The target was the bacterial small ribosomal subunit protein bS20.

Target sequence: MPNLKSSKKRARQAIKRTAYNRYWRKTMKTYIKKARKAILAGNLEEARKLVYDAQRMIDKVASKGVIHKREAARRKSRIMGMLAKAEKSMAQTQE

Starting antibody Fv: VH: QVQLQQPGAELVKPGASVKLSCKASGYTSILDSINWVKQRPGQGLEWIGNIYPEEGFINYNEKFKRKATLTVDTSSSTAYMQLSSLTSDDSAVYYCVRWVIGKRLKDYWGQGTLVTVSA VL: DIVMTQAAPSVSVTPGESVSISCRSSKSLLNSDGSNSLYWFLQRPGQSPQLLIYRGSNRYSGVPDRFSGSGSGTAFTLRISRVEAEDVGVYYCLQDLDGPYTFGAGTKLELK

Predicted complex (target, then binder):
Amino acid sequence: MPNLKSSKKRARQAIKRTAYNRYWRKTMKTYIKKARKAILAGNLEEARKLVYDAQRMIDKVASKGVIHKREAARRKSRIMGMLAKAEKSMAQTQE
Amino acid sequence: QVQLQQPGAELVKPGASVKLSCKASGYTSILDSINWVKQRPGQGLEWIGNIYPEEGFINYNEKFKRKATLTVDTSSSTAYMQLSSLTSDDSAVYYCVRWVIGKRLKDYWGQGTLVTVSA
Amino acid sequence: DIVMTQAAPSVSVTPGESVSISCRSSKSLLNSDGSNSLYWFLQRPGQSPQLLIYRGSNRYSGVPDRFSGSGSGTAFTLRISRVEAEDVGVYYCLQDLDGPYTFGAGTKLELK
Repeated sequence: MPNLKSSKKRARQAIKRTAYNRYWRKTMKTYIKKARKAILAGNLEEARKLVYDAQRMIDKVASKGVIHKREAARRKSRIMGMLAKAEKSMAQTQE
Repeated sequence: QVQLQQPGAELVKPGASVKLSCKASGYTSILDSINWVKQRPGQGLEWIGNIYPEEGFINYNEKFKRKATLTVDTSSSTAYMQLSSLTSDDSAVYYCVRWVIGKRLKDYWGQGTLVTVSA
Repeated sequence: DIVMTQAAPSVSVTPGESVSISCRSSKSLLNSDGSNSLYWFLQRPGQSPQLLIYRGSNRYSGVPDRFSGSGSGTAFTLRISRVEAEDVGVYYCLQDLDGPYTFGAGTKLELK
């Protein structure tokens, strides 16, 4: 006969882990969204600050085991690449 | 030379949906946005929202968040705005506006699409 | 939301004279680089709006120098000198500092 007490414990732990992961992923995505918004507005000084904050948050979330190292590297590379494209666009003379 | 092409008019029935198109000649920068602006007859201008075609990033005016859905087809350089659950209050001219942020600002306005909601 | 107020719904001017159109914002539009997120448009009858002034005081390409923008922060003015018949239409201010982007209600310019 299965251990009902052990089964209930596993269910409670799964709920807590899911909530923990959801919170930290949401927090990370909020930081990334703020940075992307500043980049697209062309506010490059603020964007640089927010990209730095987003990179730190991505690494923090990865250190908690919520995302894999490969995902963290990809997300940082993407936001840095986005900033670099915006800086190039702001430096170029338009027609 | 036309930078943004919009159909001139759309006649639609109440309760239906309509999908308005805005074809650009191309996008040049990650900072290019397509904005949508509403103007009811004899009235002022209201910003509906925008989309950044390269990044797919979308912003809505909360007033229109349940009315409008913005999309883009990057392969055809065409932005779309779908208006749902149409009522007579939706009868207006709808402009698309390419807003190009860079060393200098550039804007390009479509000629507008007149949407008429009539039974 | 940032409220943009154009107190005068219309102005009348004799051709050849000058006129000023005011716009106020409920929040400062001044950016850290000293520019203002404030724009002026003219909509002539039956036409799309056209940009006259961007970022507070910069004249858009092809706009005559008799149009000038001034002011900073929360108070802005569009000045039109030597008004011509082609200047007839509705003038709007716009802010793009924060979403939602918002227009003033417009000021209609009429000739006497």

All structures, and all judgments of whether an edit strengthened, weakened or preserved binding, were computed rather than measured.

The first mutant carried H:G102N, and its predicted affinity was far lower than that of the starting design. (H: and L: mark the antibody's heavy and light chains, each numbered sequentially; unprefixed residues are the target's.) H:Gly102, in CDR-H3, had only grazed Met90 and Gln94, yet with asparagine there the antibody could not be placed confidently on the target. The loop may have needed glycine's small size or backbone freedom.

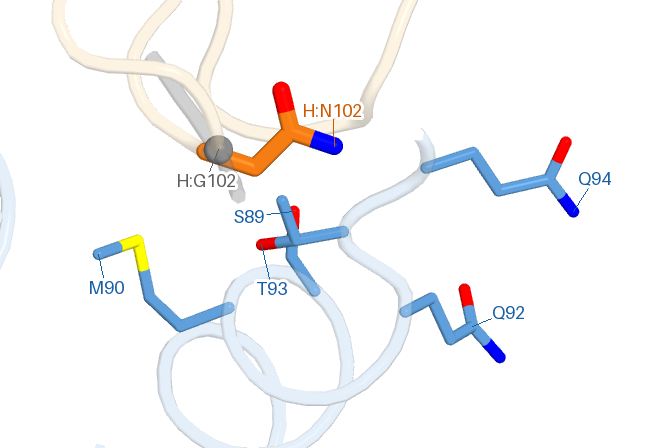
H:G102N near target Ser89, Met90, Gln92, Thr93 and Gln94, with the old side chain in gray, the new one in orange and target residues in blue. Only one of the repeated predictions is pictured each time, with dashes for its possible hydrogen bonds; only those that persist from model to model count as bonds in the text.

Pairing H:E54Y with H:G102S made the modelled interaction much weaker. H:Glu54, in CDR-H2, had formed a salt bridge with Lys85 that neutral tyrosine could not reproduce, while serine again put a side chain at H:102. No reliable pose emerged, and either edit could have been responsible.

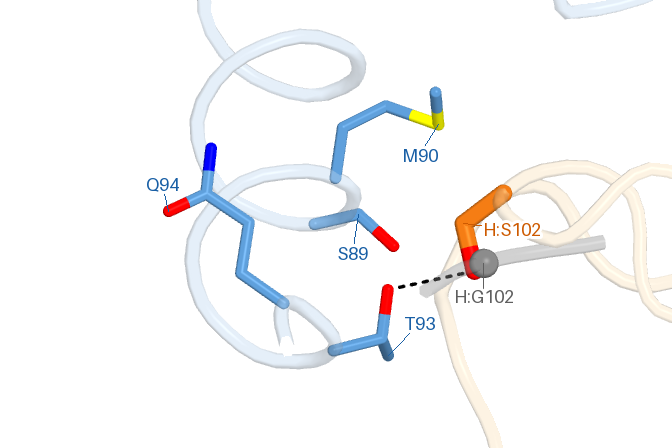
H:G102S with target Ser89, Met90, Thr93 and Gln94.

The mutant combining H:S29G, H:F57Y and H:K103P was far inferior by the score. H:Ser29, in CDR-H1, had hydrogen-bonded to Ser89, H:Phe57 in CDR-H2 had rested against Lys33, Lys37 and Leu40, and H:Lys103 had brushed Met90, Thr93 and Gln94. The edits removed one hydroxyl, added another to a packed ring and constrained CDR-H3, but the pose was too uncertain to show which mattered.

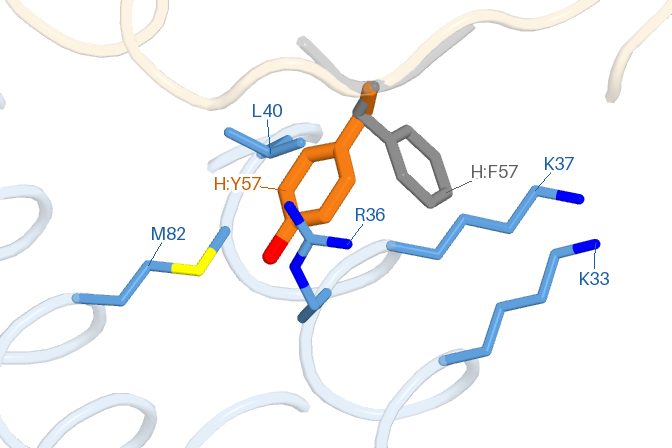
H:F57Y, laid onto the earlier design's pose, with target Lys33, Arg36, Lys37, Leu40 and Met82.

With H:E55F, H:V100Q and H:I101S, predicted affinity decreased. H:Glu55 had paired with Arg36 and packed against Met82; phenylalanine gave up the salt bridge and lay against Leu40, Met82 and Lys85. In CDR-H3, H:Gln100 lost valine's faint contact with Gln94, and H:Ser101 only skimmed Ala41, where isoleucine had packed. The pose shifted, bringing H:Phe57 onto Met82 and L:Leu97 into a backbone hydrogen bond with Lys37, but separating H:Ile30 from Met82 and Ala86, and H:Leu31 from Leu40. The new contacts apparently did not repay those losses.

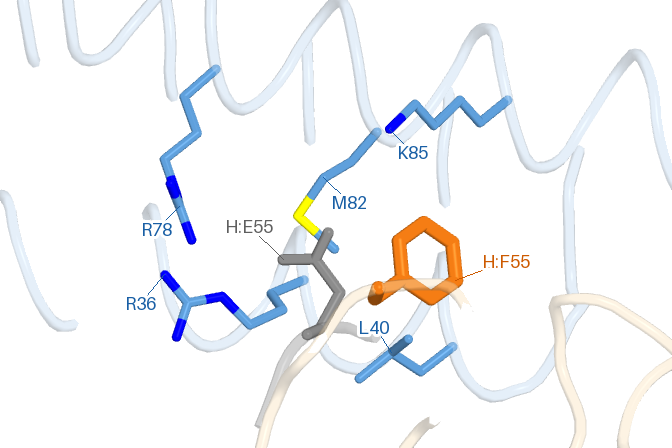
H:E55F with target Arg36, Leu40, Arg78, Met82 and Lys85.

The single edit H:Y52D lowered predicted affinity sharply. The tyrosine, in CDR-H2, had packed against Leu40, and the mutant had no dependable pose. A short, charged side chain was probably a poor replacement for an aromatic ring covering a hydrophobic residue.

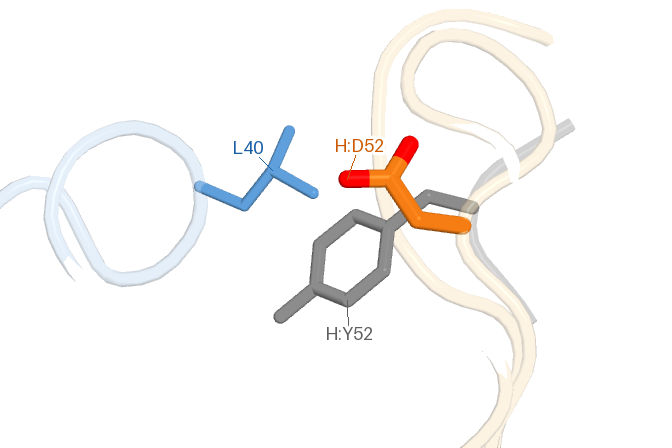
H:Y52D, laid onto the earlier design's pose, with target Leu40.

H:Y52V, H:F57E and H:G102T together also gave a much weaker modelled interaction. Both rings that had met Leu40 were gone, as was the glycine beside Met90 and Gln94. Glutamate might in principle have paired with Lys33 or Lys37, but no trustworthy pose supported this, and the three effects could not be separated.

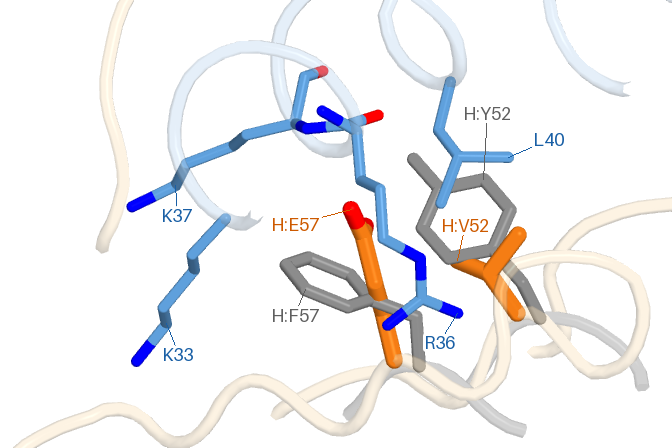
H:F57E and H:Y52V, laid onto the earlier design's pose, with target Lys33, Arg36, Lys37 and Leu40.

Predicted affinity was lower for the mutant bearing H:E55V, H:K103R and H:L105P, and its placement was uncertain. Valine could not maintain the salt bridge to Arg36, a plausible cost. H:Lys103 and H:Leu105 had only lightly touched the target's C-terminal region, although proline could also have reshaped CDR-H3.

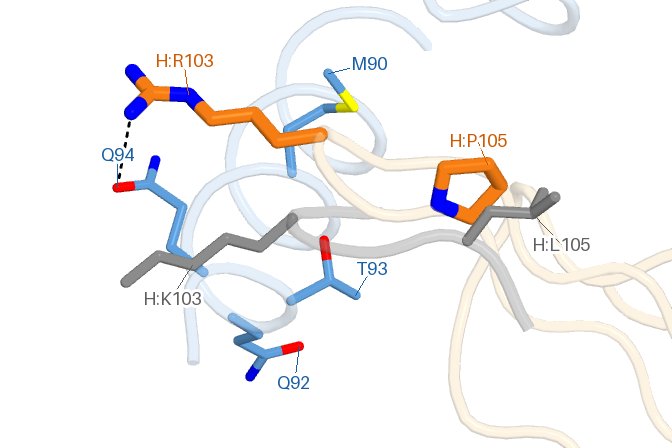
H:K103R and H:L105P with target Met90, Gln92, Thr93 and Gln94.

Next came H:F57W with H:K106H, a mutant far inferior by the score and without a convincing pose. H:Lys106, in CDR-H3, had packed against Glu95 and hydrogen-bonded to its backbone. Histidine may have lacked the necessary reach, or tryptophan may have fitted poorly where phenylalanine had met Lys33, Lys37 and Leu40.

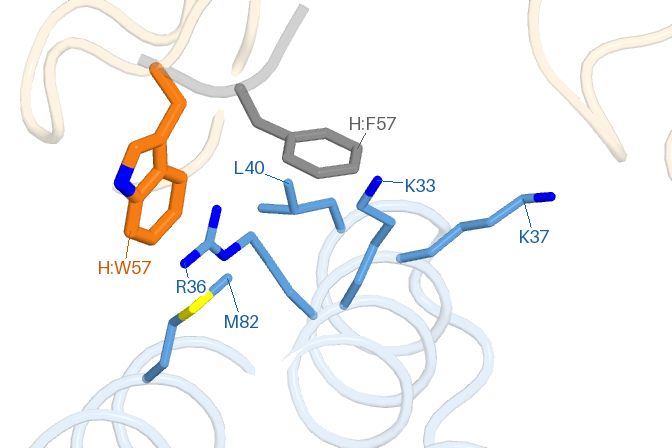
H:F57W with target Lys33, Arg36, Lys37, Leu40 and Met82.

When H:I101R was combined with L:P100L, predicted affinity increased. Arginine retained isoleucine's packing on Ala41 and added a hydrogen bond to its backbone. In CDR-L3, leucine reached Lys37, whereas proline had made no lasting contact. H:Leu31 also gained packing on Ala86, H:Tyr52 bonded to the backbone of Leu40, and H:Lys103 formed a main-chain hydrogen bond with Gln92. The interface seemed to have closed more snugly, though neither edit could be credited alone. This mutant became the working design.

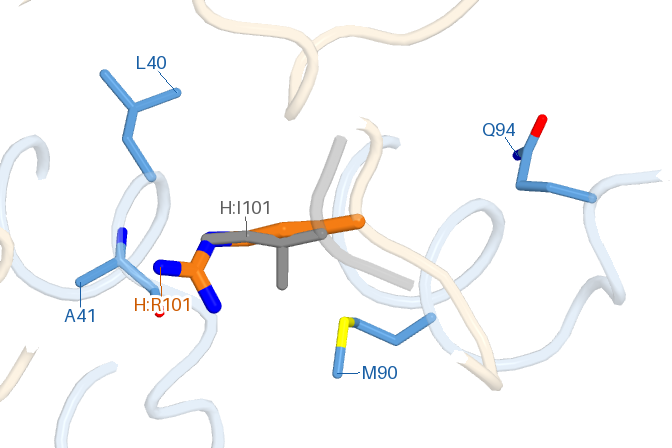
H:I101R with target Leu40, Ala41, Met90 and Gln94.

Adding H:T28V, H:S29D and H:F57L to the working design caused a large decrease in predicted affinity. H:Val28 lost threonine's marginal contact with Gln94, while H:Asp29 preserved the hydrogen bond to Ser89. H:Leu57 kept only Leu40, whereas phenylalanine had also covered Lys33, Arg36 and Lys37. L:Ser32 gained a hydrogen bond to Asn43, but the recently acquired contacts of H:Leu31, H:Tyr52 and H:Lys103 disappeared. Loss of the broad ring was a likely, though unisolated, cause.

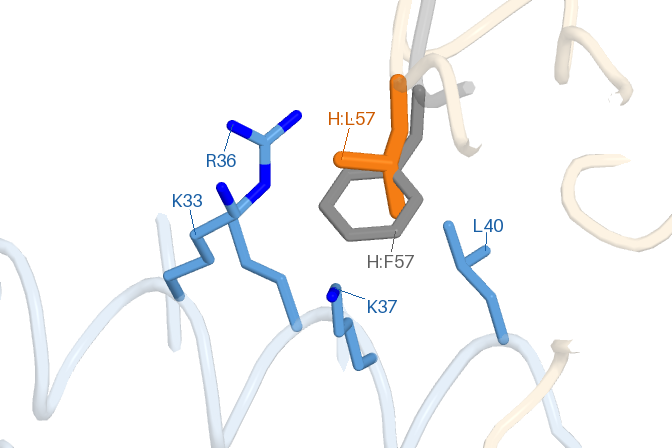
H:F57L with target Lys33, Arg36, Lys37 and Leu40.

With H:G102W alone, the modelled interaction became weaker. Tryptophan packed against Gly42 and Met90, where glycine had only skirted Ser89, Met90, Gln92 and Gln94. However, H:Lys103 lost its main-chain bond to Gln92, and L:Leu100 left Lys37. A side chain here seemed to disturb the surrounding fit even while making contacts of its own.

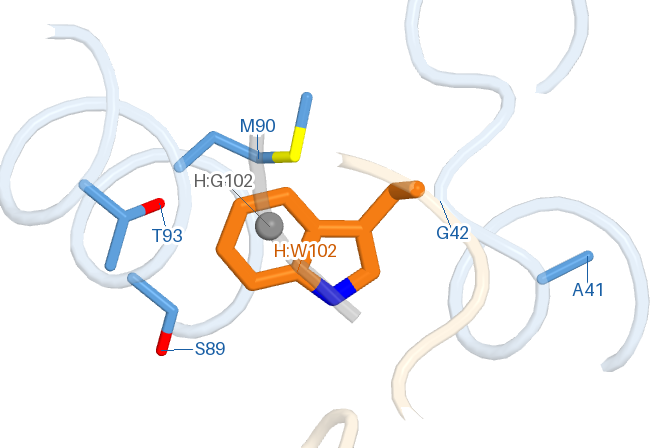
H:G102W, with the old binder laid onto the new pose, beside target Ala41, Gly42, Ser89, Met90 and Thr93.

For H:L31W, L:D98Q and L:L100E, predicted affinity was far lower. Tryptophan kept the CDR-H1 leucine's contacts with Leu40, Ala86, Ser89 and Met90 and added Gly42. L:Gln98 removed a negative charge near Glu46 and grazed Lys37, with which L:Glu100 formed a salt bridge in place of leucine's packing. H:Glu55 gained a salt bridge to Lys85, and H:Lys103 packed on Met90. Against these gains, hydrogen bonds were lost between H:Tyr52 and Leu40, H:Lys103 and Gln92, and L:Ser32 and Glu45. Tryptophan's bulk or the cost of burying glutamate may have contributed, but the contacts did not clearly explain so large a drop.

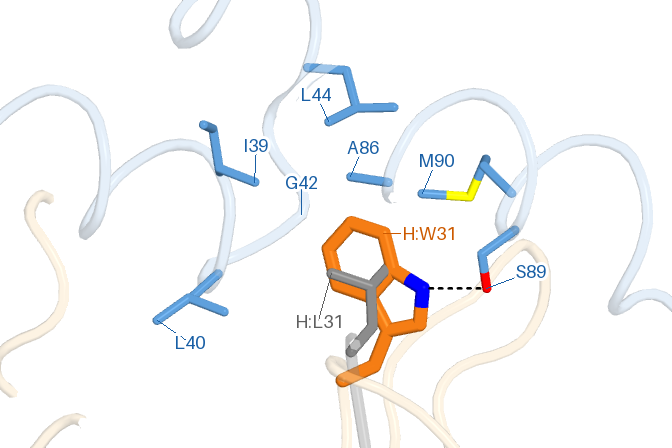
H:L31W with target Ile39, Leu40, Gly42, Leu44, Ala86, Ser89 and Met90.

The H:T28D and H:G102I mutant was inferior to the working design by the score. Aspartate, like threonine, scarcely met Gln94. Isoleucine packed against that residue, but H:Leu31 lost Ala86 and the bond between H:Lys103 and Gln92 broke again, consistent with a preference for glycine at H:102.

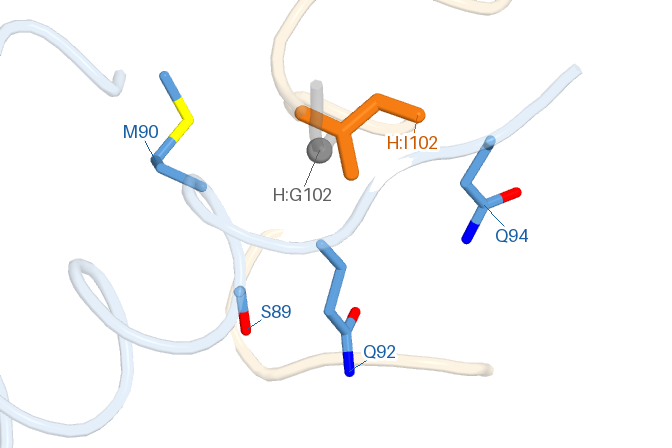
H:G102I with target Ser89, Met90, Gln92 and Gln94.

Tested by itself, L:D98Q gave higher predicted affinity. The CDR-L3 aspartate had lain close to the like charge of Glu46, whereas neutral glutamine made only glancing contacts with Lys37, Ala41 and Asn43. Relief of repulsion was the likeliest explanation, and the gain came despite H:Arg101 losing its hydrogen bond to Ala41. The edit was retained in the working design.

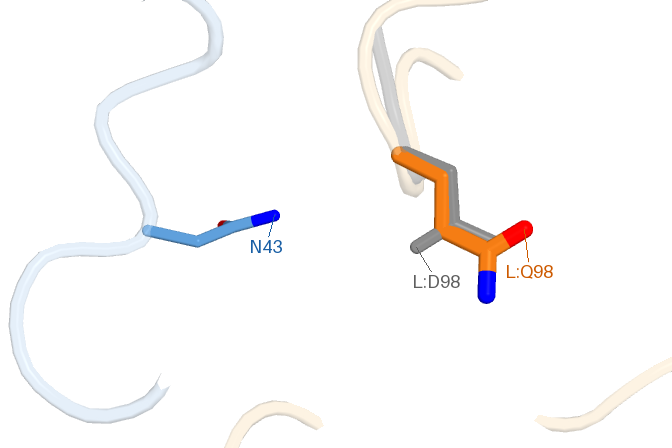
L:D98Q with target Asn43.

The modelled interaction grew stronger with H:V100I, H:R101L and L:Y101W. H:Ile100 gave up valine's packing on Gln94, and H:Leu101 exchanged arginine's packing on Ala41 for light contacts with Leu40, Ala41, Gly42, Ser89 and Met90. Neither tyrosine nor tryptophan at L:101 touched the target steadily, although L:Ser32, in CDR-L1, now packed against Glu45. These contacts did not readily explain the gain, which may have arisen from better support of the loops. All three edits were kept.

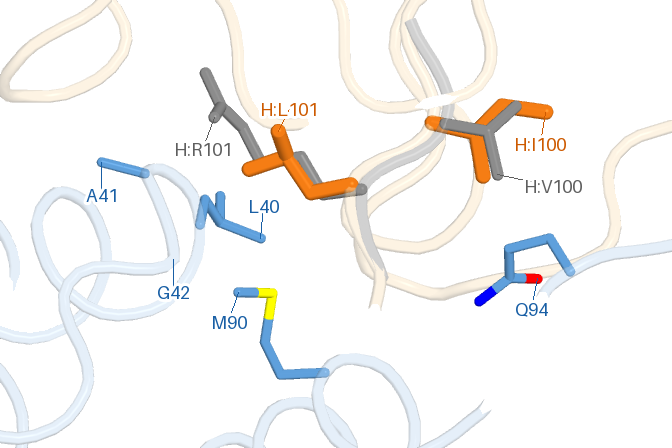
H:R101L and H:V100I with target Leu40, Ala41, Gly42, Met90 and Gln94.

This last mutant was the best overall, with a confidently modelled interface and far higher predicted affinity than the starting design. It differed from the start by H:V100I, H:I101L, L:D98Q, L:P100L and L:Y101W.

Final sequence: VH: QVQLQQPGAELVKPGASVKLSCKASGYTSILDSINWVKQRPGQGLEWIGNIYPEEGFINYNEKFKRKATLTVDTSSSTAYMQLSSLTSDDSAVYYCVRWILGKRLKDYWGQGTLVTVSA VL: DIVMTQAAPSVSVTPGESVSISCRSSKSLLNSDGSNSLYWFLQRPGQSPQLLIYRGSNRYSGVPDRFSGSGSGTAFTLRISRVEAEDVGVYYCLQDLQGLWTFGAGTKLELK

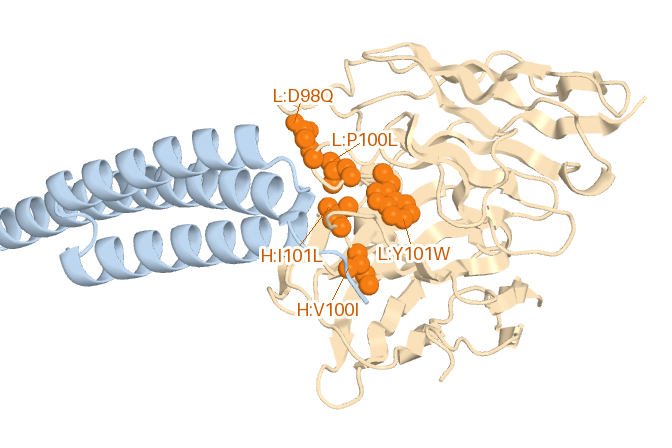
The whole final complex, with the target in pale blue, the antibody in pale orange and side chains that differ from the start as orange spheres.

Overall, the predictions favored hydrophobic coverage of the target's helical surface: H:Ile30 on Met82, Lys85 and Ala86; H:Leu31 on Leu40, Ala86, Ser89 and Met90; tyrosine at H:52 on Leu40; and phenylalanine at H:57 across Lys33, Arg36, Lys37 and Leu40. Around this core, they favored glutamates at H:54 and H:55 for Lys85 and Arg36, and a hydrogen-bonding side chain at H:29 for Ser89. CDR-H3 held the C-terminal region through the backbone of H:Lys103, bonded to Met90 and Gln92, and through H:Lys106, bonded to Gln94 and Glu95. The light chain contributed L:Leu100 against Lys37 and L:Ser32 against Glu45. Many of these preferences rested on combined edits and remained tentative. The single edits gave the clearest advice: the predictions favored keeping glycine at H:102, not trading the ring at H:52 for a short acid, and avoiding negative charge at L:98, near Glu46.